Changing a minibinder against a Flavobacterium DUF2147 protein

The target is a DUF2147 domain-containing protein from Flavobacterium sp.

Target sequence: MEKINITLMVFCVSFLMQAQNKSISGIWWNQEKTSRVEVFEENNKIFGKIVWLADNKNKDGSTPRTDYNNPKPELQKNKLIGTRILKNLTWNADEAEWSKGEIYDPKSGKTYSCYAVIQKDGKLFIKGFVLGMTFIGKSTLWTRYQ

Starting binder: QFMSAEEIMDQVEDILEARENGDDGDSVFGWSVDDDAADESDDELRARARRSLARMMERLRRRQ

Folding the sequences together gives this model.
């Protein structure tokens, strides 16, 4: 009885986490509809990569647009499409959110801590904030692509 | 990746500037003021941020 209850509890928690990770997965419009980001699960964590840009040119007119503000010079030549901008988000059932992740802003080259919530209307709320300081941040609201 | 105290405060100033001036298109973020910070001035937020940074630095010191 006790062994069966523990096994059922682990299975239920894993199943609920997998259902939540599936619910956030897919392609999302950014707030301004200037990019699309594919959100996906890898090793029980949530990531997001740029898959489309309305303007795929650098400021000097060269193509494709690159991650030229990246703080690591060796990464500055990488295509912006394919760049992972969300990393390591983990489902937190107590708060009903994905948290303990990072969000990378290619415009500034800065990486913030982040959490994400699917709102009742199906939009994805994402807040990027300074490590340890959730009160210092900014947010965006993404919508499903399709 | 470890961030220095200077890098952390640079991020704070970047966020405070975005609150004042807005965030132009083409970023992952839209500008917003959270309910957590809606009633605080930039100076109050900066002071609160410095207190949080001091607490983080004290925790790191205690690991030695």
């Amino acid at each position: 009885m006790e062994k069966i209850n523990i096994t059922l509890m682990v299975f239920c928690v894993s199943f609920l986490m997998q259902a939540q990770n599936k619910s956030i997965s897919g392609i999302w419009w950014n707030q301004e509809k200037t990019s699309r980001v594919e959100v996906f699960e890898e090793n029980n964590k949530i990531f997001g990569k740029i898959v489309w840009l309305a303007d795929n040119k650098n400021k000097d007119g060269s193509t494709p647009r690159t991650d030229y503000n990246n703080p690591k010079p060796e990464l500055q030549k990488n295509k912006l499409i394919g760049t992972r901008i969300l990393k390591n988000l983990t489902w937190n059932a107590d708060e009903a959110e994905w948290s303990k992740g990072e969000i990378y802003d290619p415009k500034s080259g800065k990486t913030y801590s982040c959490y994400a919530v699917i709102q009742k209307d199906g939009k994805l709320f994402i807040k990027g904030f300074v490590l340890g300081m959730t009160f210092i941040g900014k947010s965006t609201l993404w919508t499903r692509y399709q | 990746q470890f961030m220095s105290a200077e890098e952390i405060m640079d991020q704070v100033e970047d966020i405070l500037e975005a609150r004042e001036n807005g965030d132009d298109g083409d970023s992952v973020f839209g500008w917003s003021v959270d309910d957590d910070a809606a009633d605080e001035s930039d100076d109050e937020l900066r002071a609160r941020a410095r207190r949080s940074l001091a607490r983080m630095m004290e925790r790191l010191r205690r690991r030695q």

All structures and outcomes here are computed predictions, and none has been confirmed by experiment.

Q: The first round changes the binder by Asp36Asn and Leu53Ile. Asp36, in a loop, has no lasting contact with the target, and Leu53, in helix 2, only grazes target Met133. What happens?

A: The design is predicted to bind worse, so the starting binder remains the baseline. Asn36 finds no steady partner either, while Ile53 packs against Met133. The contacts do not explain the loss.

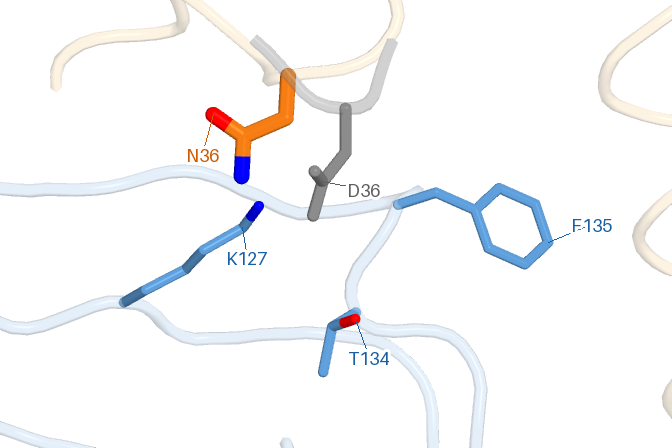
Asp36Asn near target Lys127, Thr134 and Phe135, with the old side chain gray, the new one orange and target residues blue. These views use one predicted model apiece and draw its polar contacts as dashes; the text counts only contacts that most of the models share.

Q: The binder's loop residue Phe29 rests on target Ile103 and Asp105, and its Arg48, in helix 2, lies against target Phe135. What do Phe29Lys and Arg48His do?

A: Predicted binding is sharply reduced, and both are discarded. Lys29 forms a salt bridge with Asp105 and reaches target Tyr104, Thr140 and Trp142, while His48 stays on Phe135. Placing a charge among hydrophobic side chains may cost more than the bridge repays, though either change could be responsible.

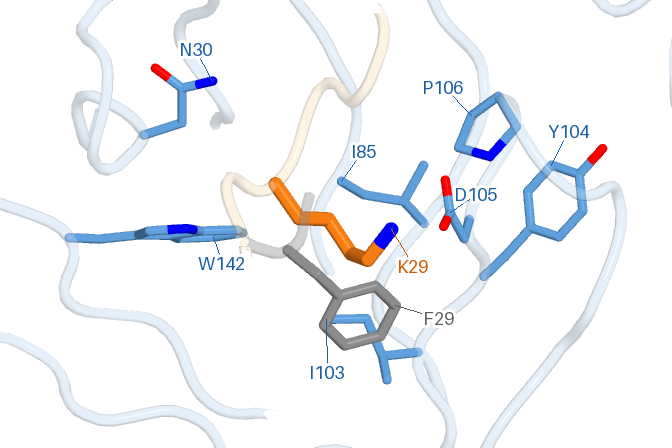
Phe29Lys with target Ile103, Asp105 and Trp142, the old binder laid onto the new pose.

Q: Ser32, in the binder's loop, sits at the fringe of target Lys138 and Ser139. How does Ser32Gly fare?

A: Predicted binding is essentially unchanged, and the baseline stands. Gly32 makes a backbone-to-backbone hydrogen bond with Ser139, to no evident benefit.

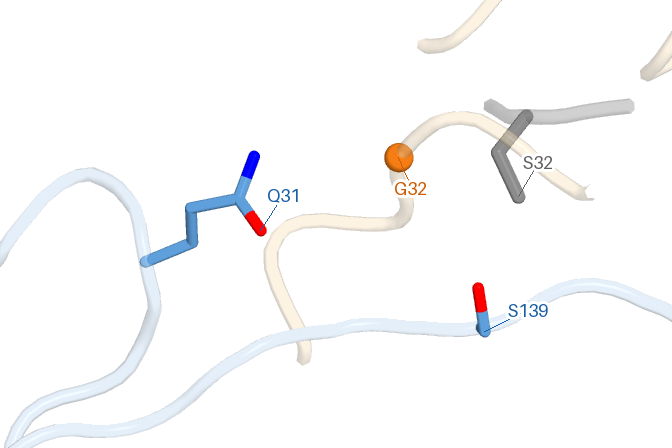
Ser32Gly with target Gln31 and Ser139, the old binder laid onto the new pose.

Q: What if that same lightly engaged serine takes a charge, through Ser32Asp?

A: The predicted effect is neutral, so the serine stays. Asp32 makes the same bond to target Ser139 as glycine, which suggests that the backbone matters more than the side chain here.

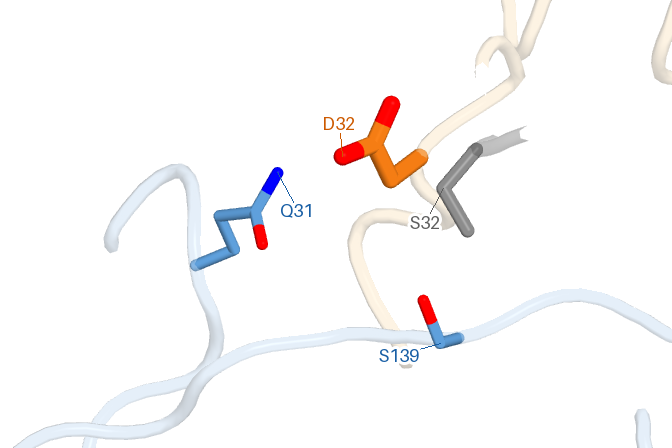
Ser32Asp with target Gln31 and Ser139, the old binder laid onto the new pose.

Q: In the binder's helix 2, Ala49 touches target Met133, and Ser52 touches both Met133 and Phe135. What follows from Ala49Pro with Ser52Ala?

A: The modelled interface deteriorates badly, and neither is kept. Pro49 contacts both target residues, but Ala52 hardly reaches Met133, and binder Leu45 leaves target Ile136. Proline lacks the backbone NH that a helix needs for hydrogen bonding, making it the likelier cause.

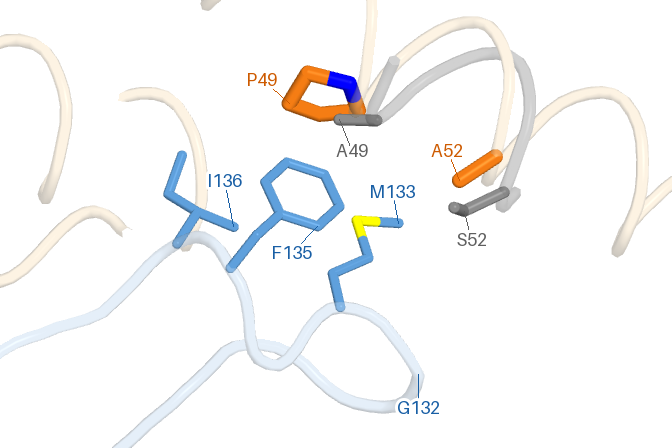
Ala49Pro and Ser52Ala beside target Met133, Phe135 and Ile136.

Q: Binder Arg48 leans on target Phe135, and Leu53 brushes target Met133. How about Arg48Lys and Leu53Met?

A: This is expected to be a weaker binder and is set aside. The new side chains make much the same contacts, leaving the cause unclear. Arginine's flat guanidinium group may suit an aromatic ring better than lysine's tip does, but the pair cannot establish that.

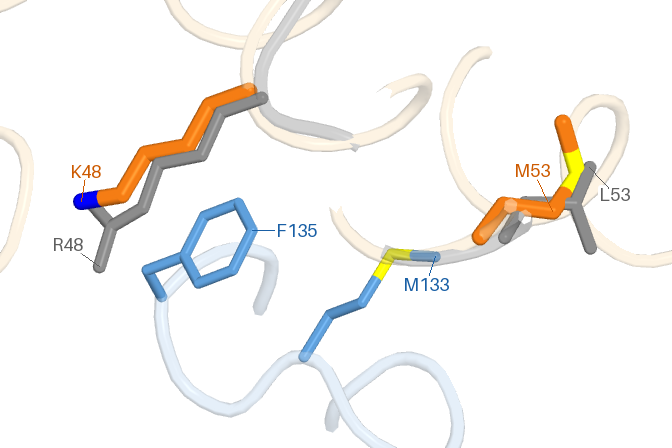
Arg48Lys and Leu53Met beside target Met133 and Phe135.

Q: Ile15, in the binder's helix 1, nestles against target Tyr112, Ile136, Gly137 and Lys138. What does Ile15Leu do?

A: Predicted binding holds level, and isoleucine stays. Leu15 keeps all these neighbors except Gly137, so this patch appears to accept either hydrophobic shape.

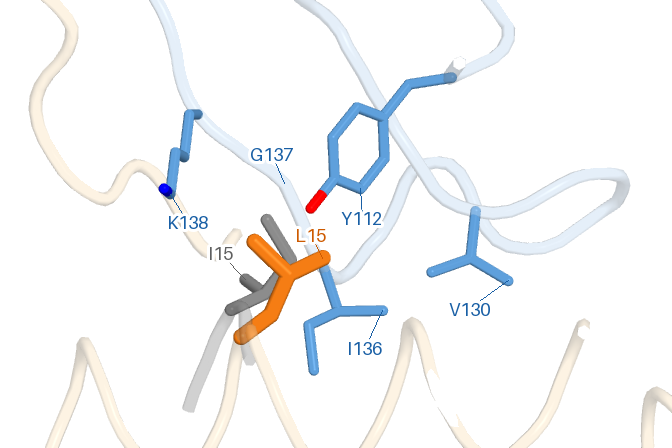
Ile15Leu among target Tyr112, Ile136, Gly137 and Lys138.

Q: In the binder's loop, Ser27 skims target Asn30, Asp105 and Lys107, while Asp36 has no steady partner. What comes of Ser27Asp and Asp36Glu?

A: The design is predicted to bind better and becomes the baseline. Asp27 forms a salt bridge with target Arg65 and hydrogen-bonds through its backbone to target Asn30 and Thr34, although it also nears the like-charged target Asp55. Glu36 pairs with target Lys127 and lies against Phe135, plausibly thanks to its longer reach. Either change, or both, could supply the gain.

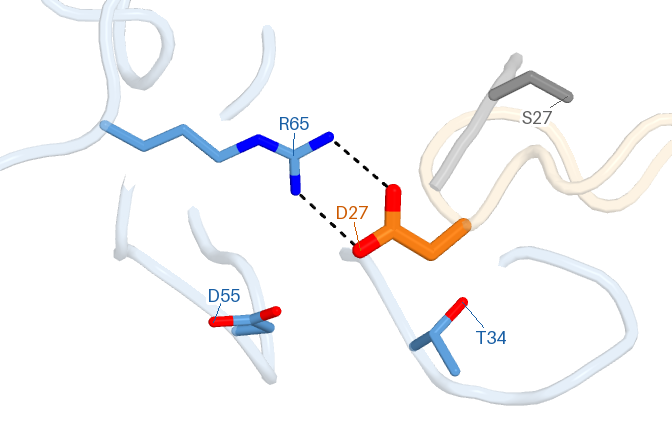
Ser27Asp with target Thr34, Asp55 and Arg65, the old binder laid onto the new pose.

Q: Binder Gly30 bonds through its backbone to target Thr140, and Glu36 engages target Lys127 and Phe135. What is the effect of Gly30Asp with Glu36Tyr?

A: There is little predicted difference, and the baseline stays. Asp30 hydrogen-bonds to target Asn30, Gln31, Glu32 and Thr140, but sits close to Glu32's negative charge. Tyr36 gives up the salt bridge and rests on target Gly137. Gains and losses may cancel.

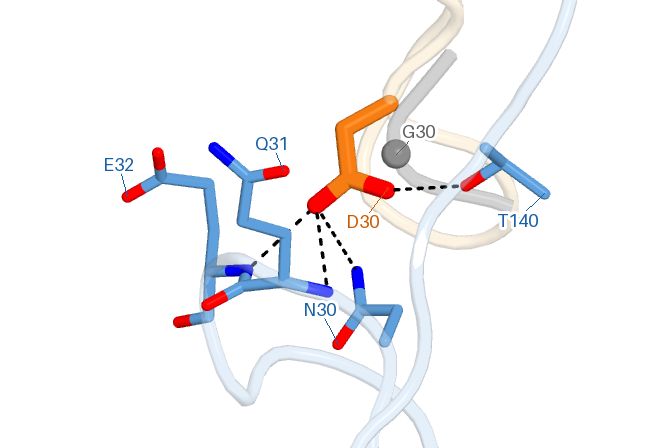
Gly30Asp with target Asn30, Gln31, Glu32 and Thr140.

Q: The binder's Val12, in helix 1, packs against target Val130 and Ile136, and its Arg48 against target Phe135. Where do Val12Lys and Arg48Asn lead?

A: The predicted effect is strongly negative, and both are dropped. The binder can no longer be placed reliably on the target, so there are no new contacts to interpret. A lysine pushed into a hydrophobic patch is a plausible cause, although the shorter Asn48 may share the blame.

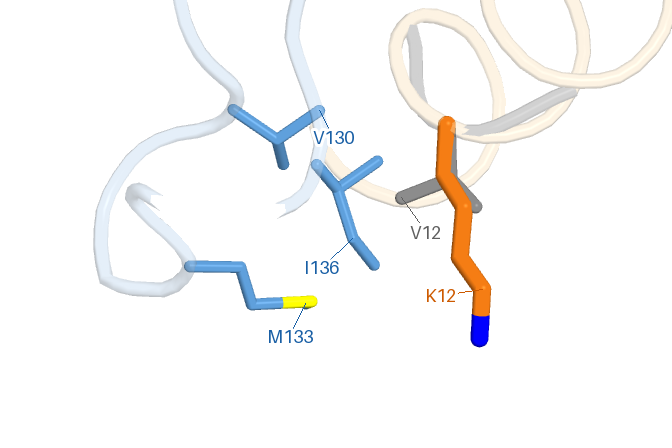
Val12Lys with target Val130, Met133 and Ile136.

Q: Asp10, in the binder's helix 1, makes only glancing contact with target Lys110. What about Asp10Gly?

A: The modelled interface is about as good as before, and the change is not adopted. Gly10 is just as marginal, suggesting that this position contributes little.

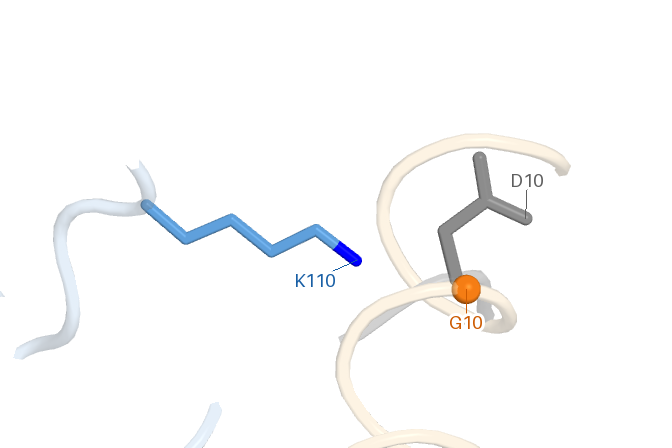
Asp10Gly near target Lys110.

Q: The binder's loop residue Trp31 lies across target Ile103, Lys138, Ser139 and Thr140. How does Trp31Ile compare?

A: Predicted binding is reduced, so tryptophan remains. Ile31 loses Ile103 while retaining the others. The broad indole ring probably spans a surface that a smaller hydrophobic side chain cannot cover.

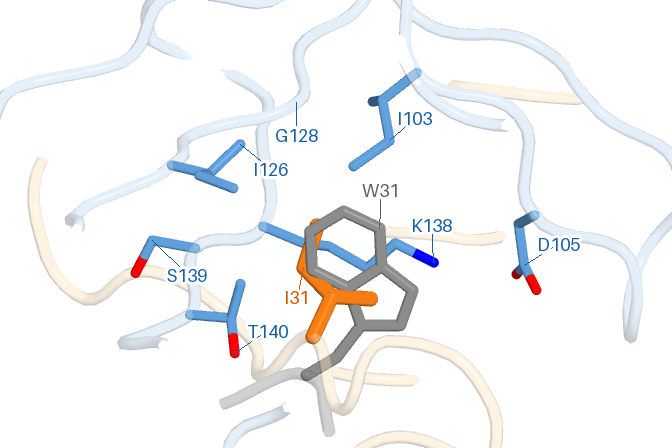
Trp31Ile with target Ile103, Lys138, Ser139 and Thr140.

Q: Gln1, at the binder's tip, scarcely meets target Glu102. What does Gln1Trp bring?

A: The predicted effect is negligible, and the baseline holds. Trp1 settles against target Leu131, but a contact from a presumably mobile chain end may be worth little.

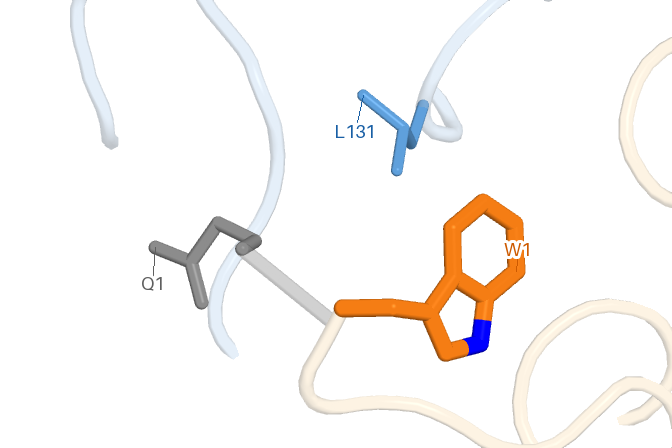
Gln1Trp with target Leu131, the old binder laid onto the new pose.

Q: Leu45, in the binder's helix 2, sits against target Ile136. What happens with Leu45Gly?

A: The result is expected to be a much weaker binder and is discarded. Gly45 is left almost out of reach of target Phe135 and Ile136. Removing the side chain probably opens a gap in the hydrophobic packing, and glycine may also loosen the helix.

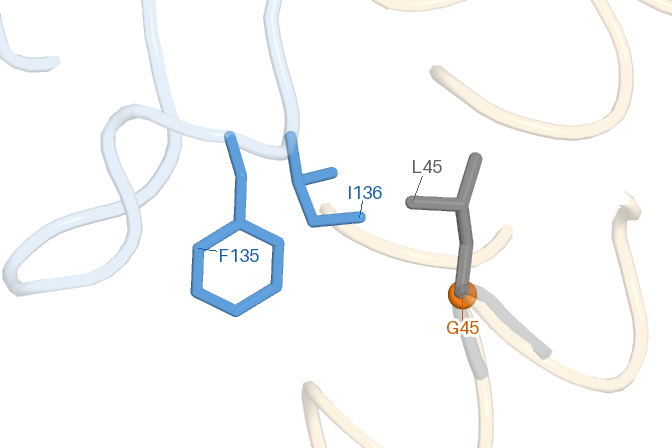
Leu45Gly beside target Phe135 and Ile136.

Q: Asp34, in the binder's loop, lies against target Lys127 and forms a salt bridge with it. What does Asp34Leu do?

A: Predicted binding barely moves, and aspartate stays. Leu34 loses the bridge and only brushes target Ser139. The bridge seems dispensable, perhaps because binder Glu36 also pairs with Lys127.

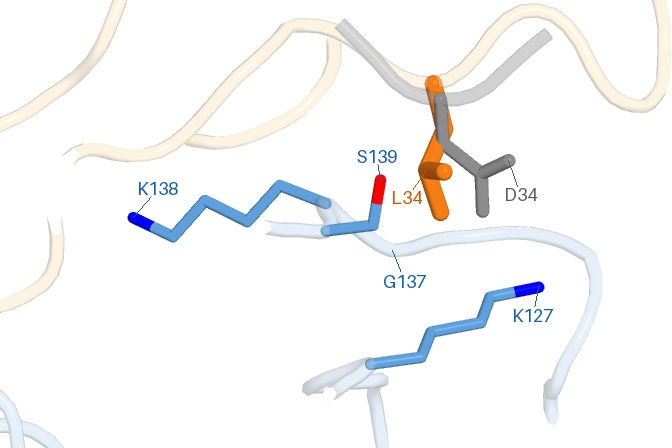
Asp34Leu with target Lys127, Gly137, Lys138 and Ser139.

Q: In the present baseline, binder Ser32 hydrogen-bonds to target Gln31 and, backbone to backbone, to target Ser139. How does Ser32Gly fare in this setting?

A: The modelled interface improves, and this becomes the baseline. Gly32 keeps the Ser139 bond and loses the one to Gln31, while binder Asp23 gains a salt bridge with target Lys138. Glycine's flexibility may help the loop settle now that Asp27 and Glu36 are present. The same change was neutral earlier, so its value appears to depend on its surroundings.

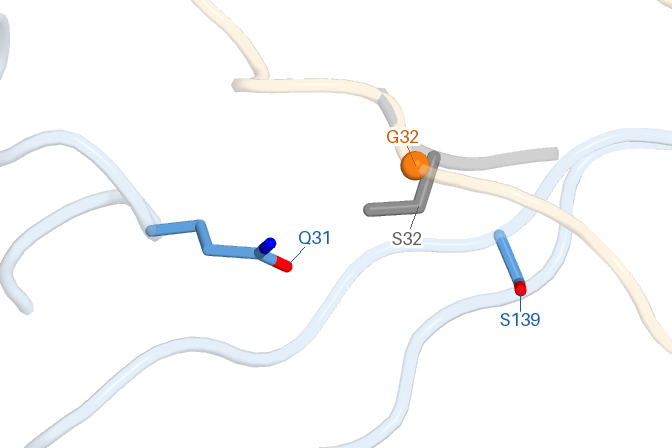
Ser32Gly with target Gln31 and Ser139.

Q: Binder Phe29 now packs among target Ile85, Ile103, Tyr104, Asp105 and Trp142, with backbone bonds to Thr140 and Trp142, and binder Ser52 touches target Met133. What do Phe29Leu and Ser52Ala do?

A: Predicted binding is improved, and both enter the baseline. Leu29 retains Ile85, Ile103, Asp105 and the backbone bond to Trp142, while binder Trp31 gains target Asp105 and Tyr112. Ala52 stays on Met133. The smaller leucine may let the loop seat better, and alanine suits both a helix and a nonpolar neighbor, but their contributions cannot be separated. Alanine's presence here also strengthens the case against proline in the earlier Ala49Pro round.

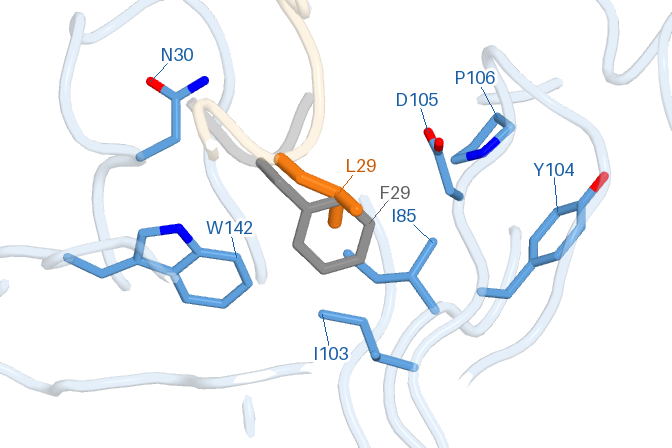
Phe29Leu with target Ile85, Ile103, Asp105 and Trp142.

Q: In the binder's loop, Asp27 pairs with target Arg65 and bonds to target Asn30 and Thr34, while Val33 rests on target Lys138. What follows from Asp27Ser and Val33Phe?

A: The design is predicted to bind worse, and the baseline is retained. Ser27 loses the salt bridge and the backbone bonds, and Phe33 only skirts target Gly137 and Lys138. This fits a role for Asp27 in anchoring the loop, though the bulky phenylalanine could also contribute.

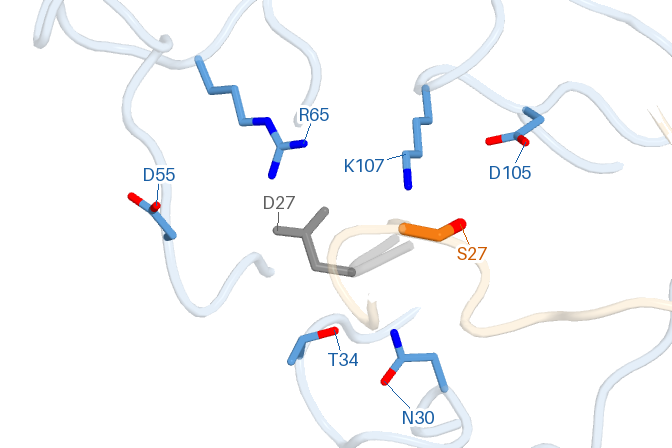
Asp27Ser with target Asn30, Thr34, Asp55 and Arg65.

The best design overall carries Ser27Asp, Phe29Leu, Ser32Gly, Asp36Glu and Ser52Ala. It is expected to be a much stronger binder than the starting design, and its interface is modelled with confidence.

Final binder: QFMSAEEIMDQVEDILEARENGDDGDDVLGWGVDDEAADESDDELRARARRALARMMERLRRRQ

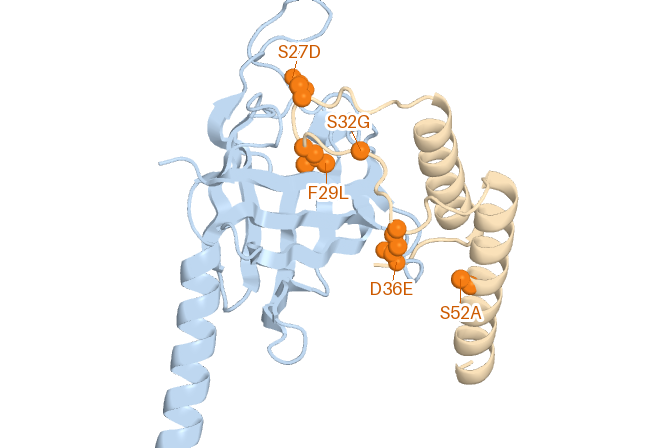
The final complex, with the target pale blue, the binder pale orange and the side chains that differ from the start as orange spheres.

What does this target want from a binder? The predictions favor hydrophobic helix faces against the target's Tyr112, Val130, Met133, Phe135 and Ile136. On the binder, that means valine at 12, isoleucine or leucine at 15, leucine at 45 and alanine at 49 and 52. Arg48 and Leu53 are best kept, although neither was changed alone.

In the binder's loop, the predictions favor leucine at 29 against target Ile85 and Ile103, the large ring of Trp31 next to it, and glycine at 32 with its backbone bonded to target Ser139. Acidic side chains at 27 and 36 suit target Arg65 and Lys127. Binder positions 1, 10 and 34 appear tolerant.

The predictions argue most directly against shrinking Trp31 or stripping Leu45 to glycine. Paired changes also warn against lysine at the hydrophobic positions 12 and 29, and against proline within helix 2.